# Reshaping a minibinder against a RelE/ParE family toxin

Target sequence: MKRTLRVLPDAEAELQSAAMWYEEKRRGLGIEFVAVVDRAFQSVLENPEACPVWRPDRPYRKRLLKRFPYVVFFSVDAATVEIVAVAHAKRRPGYWLDRRR

Starting binder sequence: SRKELAELFLEAFNNFKTSRDAALILYENPDLLKEILKEIVKVLKARGKGEEIIDHTIAAVKRAVRVQAKMEEAREEKEEEKEENQ

A model of the two together, with the target as the first chain:
Amino acid sequence: MKRTLRVLPDAEAELQSAAMWYEEKRRGLGIEFVAVVDRAFQSVLENPEACPVWRPDRPYRKRLLKRFPYVVFFSVDAATVEIVAVAHAKRRPGYWLDRRR
Amino acid sequence: SRKELAELFLEAFNNFKTSRDAALILYENPDLLKEILKEIVKVLKARGKGEEIIDHTIAAVKRAVRVQAKMEEAREEKEEEKEENQ
Repeated sequence: MKRTLRVLPDAEAELQSAAMWYEEKRRGLGIEFVAVVDRAFQSVLENPEACPVWRPDRPYRKRLLKRFPYVVFFSVDAATVEIVAVAHAKRRPGYWLDRRR
Repeated sequence: SRKELAELFLEAFNNFKTSRDAALILYENPDLLKEILKEIVKVLKARGKGEEIIDHTIAAVKRAVRVQAKMEEAREEKEEEKEENQ
């Protein structure tokens, strides 16, 4: 199936903020984080239904990142994969549920 | 050649080796970025990649360039703030 990947503005902002935070910890680590996130986005695009459902009563799935304590949350339908959050694993579950699309 | 550069960027990206220097070079050279993206599309099509993967790869390269630019802006702001406080 062919789908469009859409990353919500708030998820883009989270990605950028995290990358900048990691760059402060070590030169070059921010771009490594971006690459890991974009590889996760590609994996989701290739097989979104292989990703576990986040909660049974919500239309969201999750993908854990390699190397970083972050989770990608997304929804999927026939036309679109929509990334709603790039969330640190310690943040309150579902804090992103009210995001505007 | 630009095709060879595009193949090198794709290999580095696929292996999580996108370098800070590569992203910065593309940020500083927008015409080069346009040409590299055109070649990336050609290479991915020749490799049989579907439209959705091609579009994502383009977006990923652009994101790396954009995020690198923000990191450079933040570094410059800290240098200016330090100079003002001295």

The target is a type II toxin-antitoxin system RelE/ParE family toxin from Myxococcota. The site is mostly helical, mixing nonpolar target residues such as L15, M20, I31, V34 and F41 with charged ones such as E12, E23, R27 and D38. The 86-residue binder meets it mainly through helix 4, with further contacts around the loop between helices 1 and 2.

All structures here are computed, and all outcomes are judged from those predicted interfaces rather than measured. Each trial makes replacements in the template, the best design so far, and is compared with it.

## Trial 1

What does R63F+A64I do in binder helix 4?

Predicted binding is greatly reduced, and no reliable pose emerges. Binder R63 forms salt bridges with target E12 and D38 and lies against L15 and V34, while binder A64 only grazes target I31 and V34. Lost charge pairing or added bulk could be responsible; this trial cannot separate them.

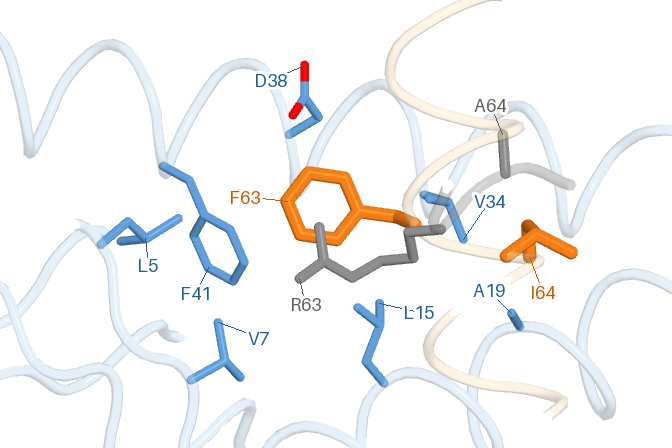
R63F+A64I, with old side chains gray, new ones orange, and target residues including L15, V34 and D38 blue. The close-ups each come from a single predicted structure, whose polar contacts are dashed; some don't hold up in repeat predictions, and the text doesn't count them.

## Trial 2

How does R63K fare?

It sharply reduces predicted binding, leaving the binder's placement uncertain. Lysine keeps the positive charge, so charge alone appears insufficient. Arginine's longer reach and broad guanidinium group probably let it span target E12 and D38.

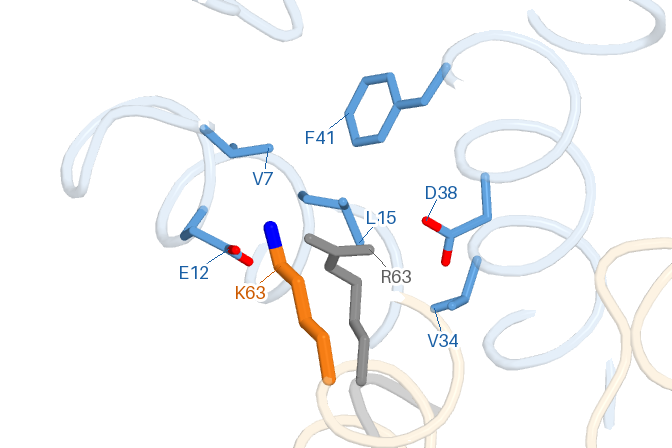
R63K laid onto the template's pose, near target E12, L15 and D38.

## Trial 3

What follows from H56F in helix 4?

Predicted binding is strongly reduced. Both rings rest against target L5, D38, F41 and Q42, but phenylalanine cannot make histidine's hydrogen bond to the D38 backbone. The pose shifts, and binder F13, T18 and I53 lose contact with target D38, I31 and Q42, respectively. That hydrogen bond may hold the helix in register.

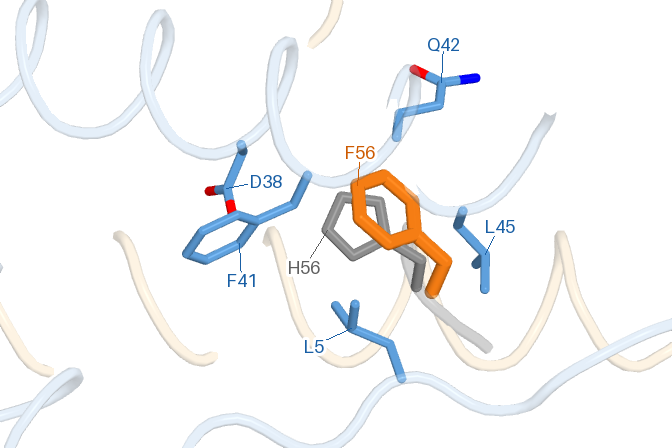
H56F beside target L5, D38, F41 and Q42.

## Trial 4

What is the effect of A60E, a turn further along?

The result is a large reduction in predicted binding, with no dependable pose. Binder A60 sits against target D38, so glutamate would probably crowd this spot and bring negative charges together.

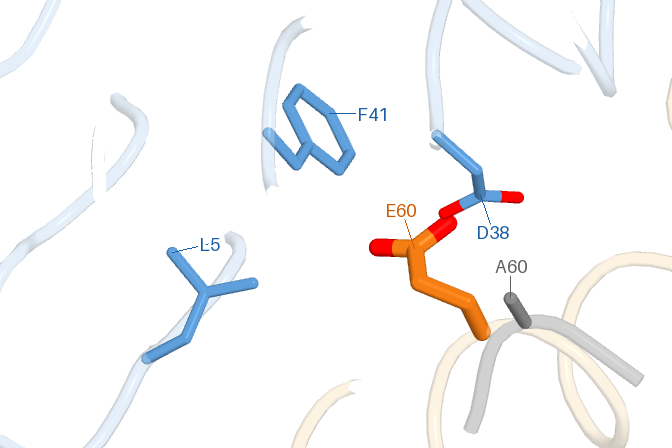
A60E placed in the template's pose, with target L5, D38 and F41.

## Trial 5

How does A60Y compare with the template?

Predicted binding is reduced. Tyrosine keeps alanine's contact with target D38 and also reaches V34 and A35. Elsewhere, binder F16 trades target R39 for E32, binder R20 meets target I31, and binder V67 gains a backbone hydrogen bond to target Q16. However, binder F13 and T18 lose target D38 and I31, suggesting that the ring fits only by disturbing the wider interface.

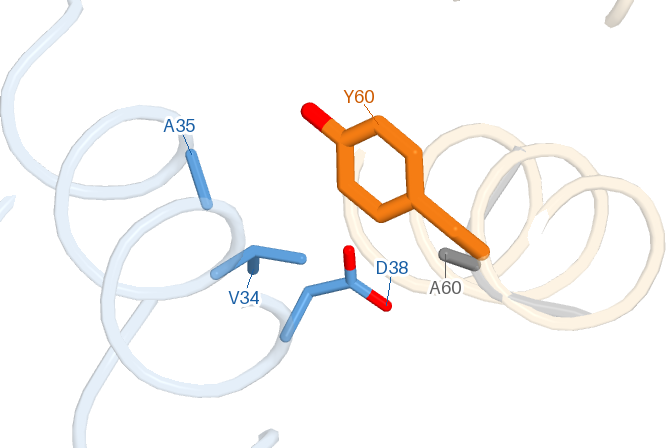
A60Y with target V34, A35 and D38.

## Trial 6

What happens with E52K, early in helix 4?

Predicted binding is greatly reduced, and the complex cannot be modelled with confidence. Binder E52 only brushes target M1, K2, R3 and L45, which hardly explains so large an effect. Repulsion between the new lysine and target K2 and R3 is one possibility.

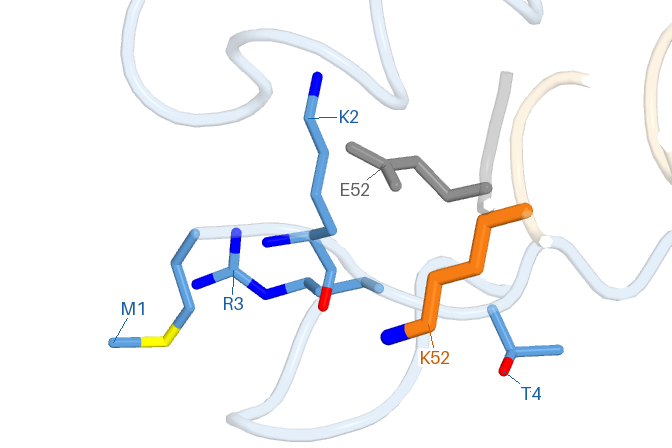
E52K near target M1, K2, R3 and T4.

## Trial 7

What does R63I do?

It leaves predicted binding much reduced and the pose unresolved. Isoleucine might suit target L15 and V34, but its short, uncharged side chain cannot replace arginine's salt bridges to target E12 and D38.

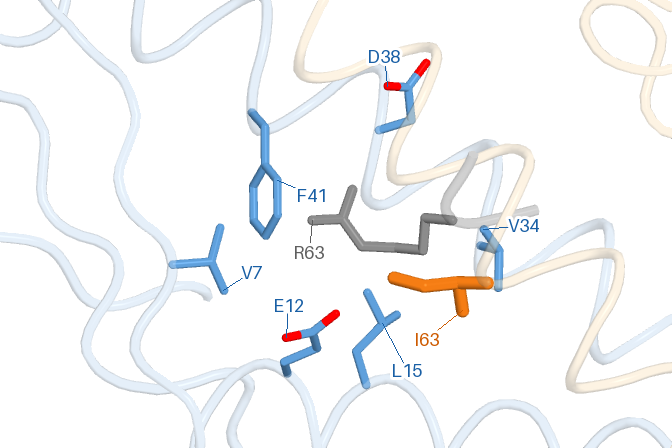
R63I among target E12, L15, V34 and D38.

## Trial 8

How does F16P, in the loop after helix 1, affect the design?

Predicted binding is severely reduced, without a trustworthy pose. Binder F16 lies against target V36 and R39. Proline removes the aromatic ring and restricts the backbone, which may distort the loop.

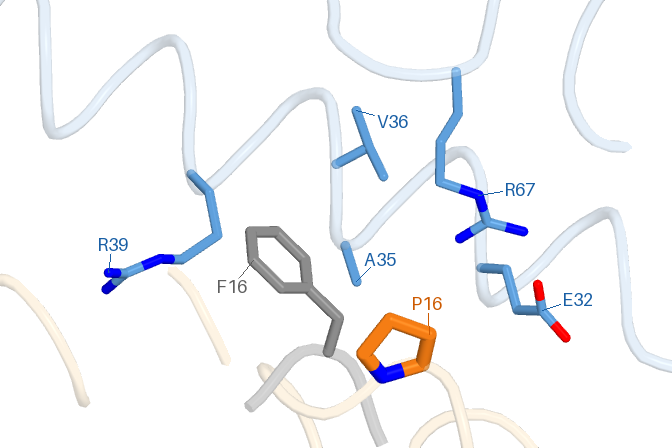
F16P laid onto the template's pose, near target V36, R39 and R67.

## Trial 9

What comes of F16Y+R63Y?

The pair greatly reduces predicted binding, and no convincing complex forms in the model. Tyrosine adds a hydroxyl to the binder ring facing target V36 and R39, and at binder position 63 removes the charge that pairs with target E12 and D38. Earlier trials make the latter a plausible cause, but neither replacement is isolated.

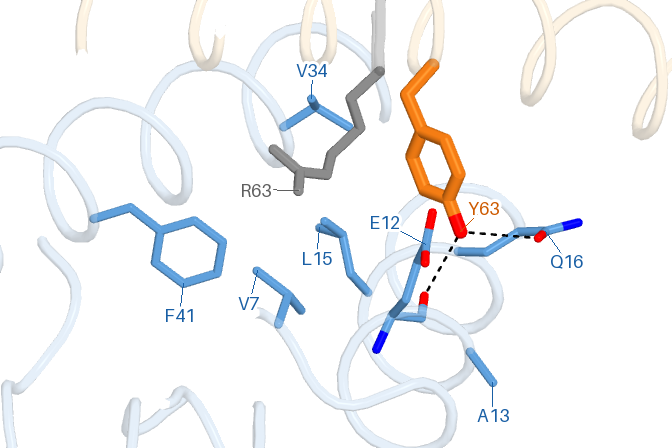
R63Y with target E12, L15, Q16 and V34.

## Trial 10

What is the outcome of V67L in helix 4?

Predicted binding is improved. Valine touches target V34, whereas the longer leucine reaches target Q16. Further along, binder E72 gains a salt bridge with target R27, and binder R75 settles against the same residue. Leucine's reach and greater preference for helices may seat this segment better. V67L joins the template.

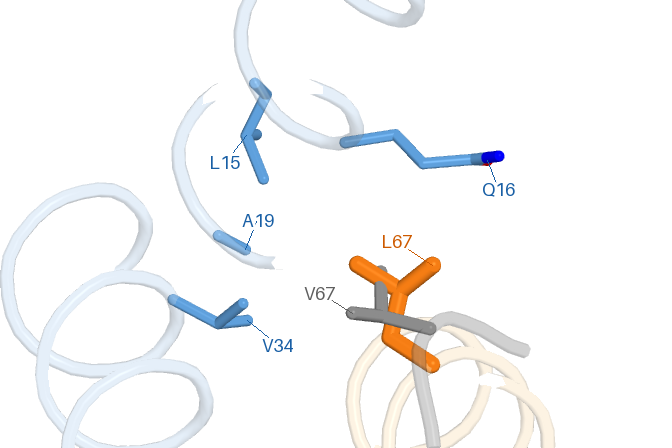
V67L beside target L15, Q16, A19 and V34.

## Trial 11

How does the template respond to R63E?

Its predicted binding is sharply reduced. The binder adopts a different pose, in which E63 has no consistent partner. Glutamate is presumably repelled by target E12 and D38, the acids that arginine bridges.

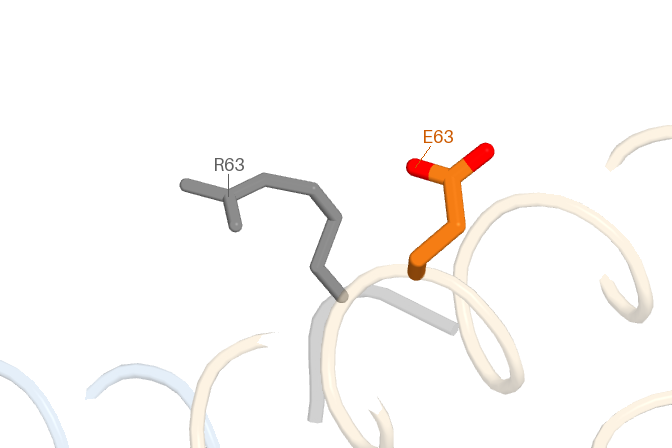
R63E with the old binder laid onto the new pose, and no target residue near enough to draw.

## Trial 12

What does N14Q+S19V do, in helices 1 and 2 respectively?

It improves predicted binding. Binder position 14 only skims target R39 before and after. Binder S19 has no stable contact, but V19 rests on target I31, E32 and A35. Binder F16 also moves from target R39 to R67, while binder R20 and L67 gain target G28 and V34. The new nonpolar packing is a plausible explanation, although neither replacement is tested alone. Both are carried forward.

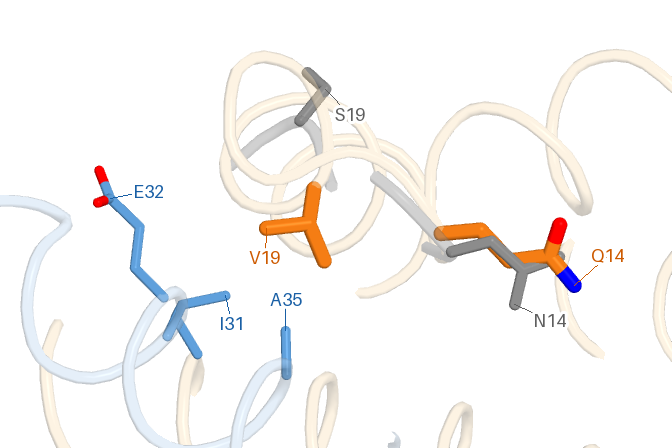
N14Q+S19V with the old binder laid onto the new pose, showing target I31, E32 and A35.

## Trial 13

What happens with R63S?

Predicted binding is greatly reduced, and the binder finds no reliable placement. Serine is uncharged and probably too short to replace either the salt bridges to target E12 and D38 or the packing against L15 and V34.

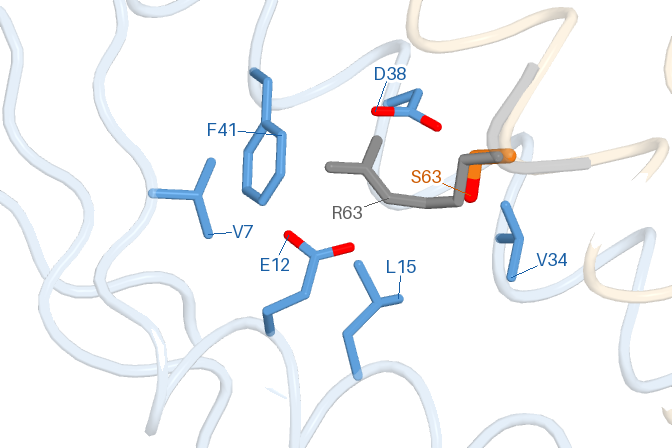
R63S set in the template's pose, with target E12, L15, V34 and D38.

## Trial 14

How does A60D+L67P fare in helix 4?

A large reduction in predicted binding follows, with the pose left uncertain. Aspartate puts an acid where alanine meets target D38. Proline removes the leucine touching target Q16 and V34, and may kink the helix. Either could suffice.

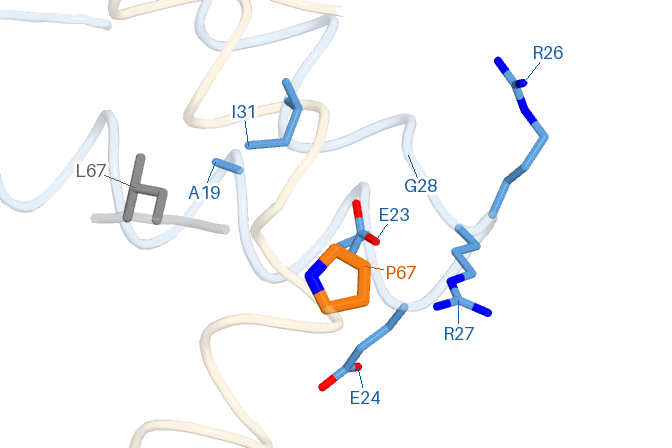
L67P laid onto the template's pose, with target A19, E23, R27 and I31.

## Trial 15

What results from A60S+M71E, also in helix 4?

Predicted binding is strongly reduced. Serine keeps alanine's contact with target D38. Binder M71 covers target A19, M20, E23, G30 and I31, whereas E71 retains only E23, a like charge. Other contacts rearrange, with binder V19 losing target A35 and binder L67 gaining target G30. Lost nonpolar packing and repulsion at position 71 are likely factors, but serine may contribute.

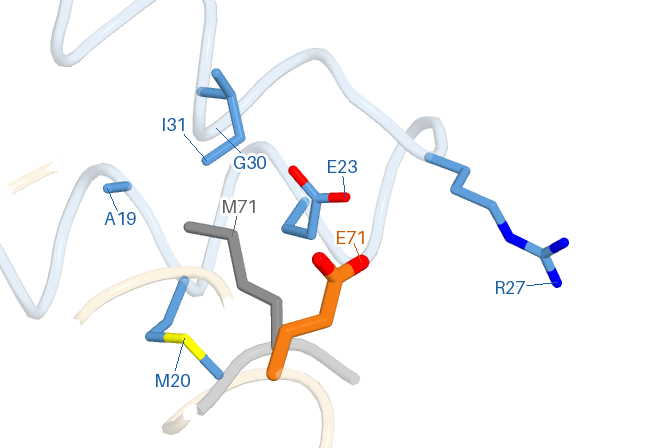
M71E near target M20, E23 and I31.

## Trial 16

What is the effect of M71I?

Predicted binding is improved. Isoleucine keeps target M20, E23 and I31 while giving up A19 and G30. Binder A23, R63 and L67 gain packing against target I31, D38 and G30, respectively, and binder R20 leaves the like-charged target R27. The more compact nonpolar side chain may let its neighbours settle closer. M71I enters the template.

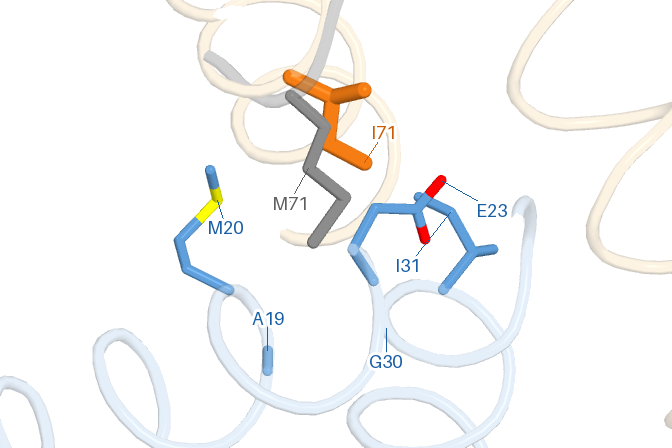
M71I with target A19, M20, E23, G30 and I31.

## Trial 17

What does F16L+V19I do in the loop and helix 2?

Predicted binding is essentially unchanged. Binder L16 meets target E32, V36 and R39 instead of R67, while binder I19 keeps target I31 and A35 but loses E32. Binder A23 and I53 also lose target I31 and L45. Gains and losses may cancel, and the template stays as it is.

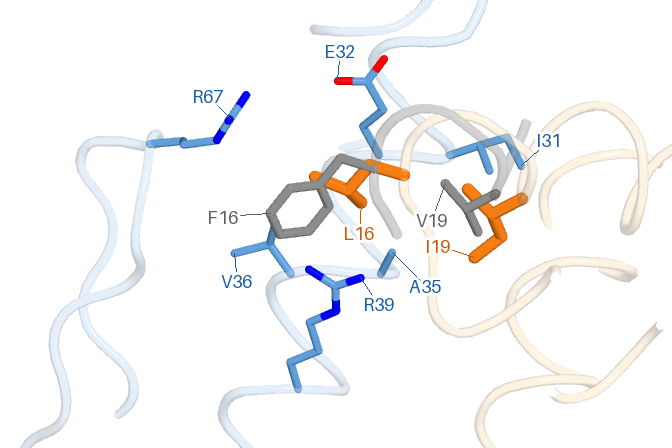
F16L+V19I beside target I31, E32, A35, V36, R39 and R67.

## Trial 18

How does K70T in helix 4 compare?

It leaves predicted binding about the same. Threonine touches target M20 as lysine does, suggesting that this contact needs neither length nor charge. The template keeps K70.

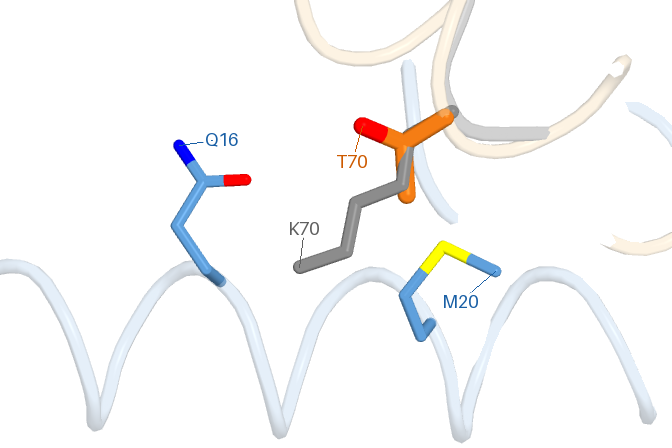
K70T near target Q16 and M20.

## Trial 19

What follows from I71H?

Predicted binding is greatly reduced. Histidine gains a hydrogen bond to target E23 but loses isoleucine's packing against target M20 and I31, and binder A23 also parts from I31. The polar bond apparently cannot make up for leaving this nonpolar patch.

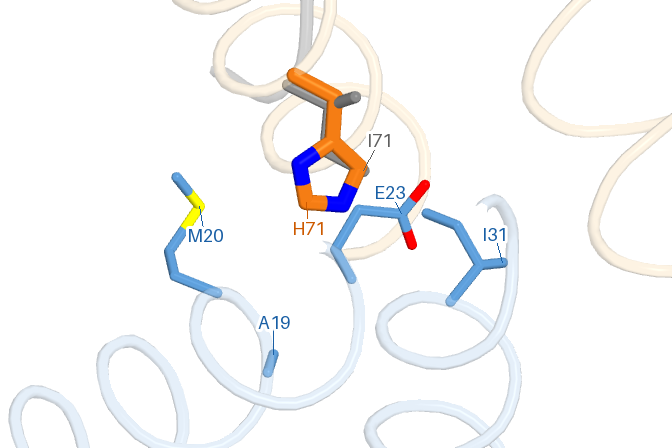
I71H with target A19, M20, E23 and I31.

## The final design and what the target wants

The best design carries N14Q+S19V+V67L+M71I. Its predicted binding is greatly improved over the start, and its interface is modelled with confidence.

Final binder sequence: SRKELAELFLEAFQNFKTVRDAALILYENPDLLKEILKEIVKVLKARGKGEEIIDHTIAAVKRAVRLQAKIEEAREEKEEEKEENQ

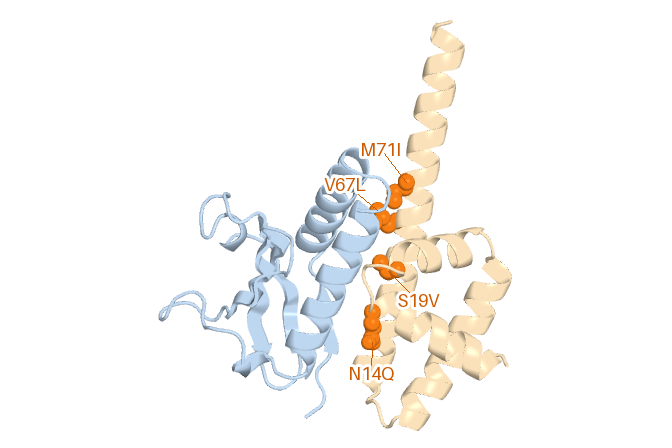
The final complex, with the target pale blue, the binder pale orange, and side chains that differ from the start as orange spheres.

The predictions favor a precise polar core on binder helix 4. Arginine at position 63 bridges target E12 and D38, and no replacement tried, even lysine, stands in for it. Histidine at 56 combines ring packing with a hydrogen bond to the target D38 backbone. Between them, small, neutral alanine suits position 60.

Around this core, they favor aliphatic side chains facing target M20, I31, V34 and A35: leucine at binder position 67, isoleucine at 71 and, as tested together with Q14, valine at 19. There is some latitude, since the binder tolerates K70T and F16L+V19I.

The predictions argue against acids facing target D38, a bulky ring at binder position 60, and lysine at 52 near the target's basic N terminus. They also disfavor polar side chains at binder position 71, proline at 16 and, less certainly, proline within helix 4.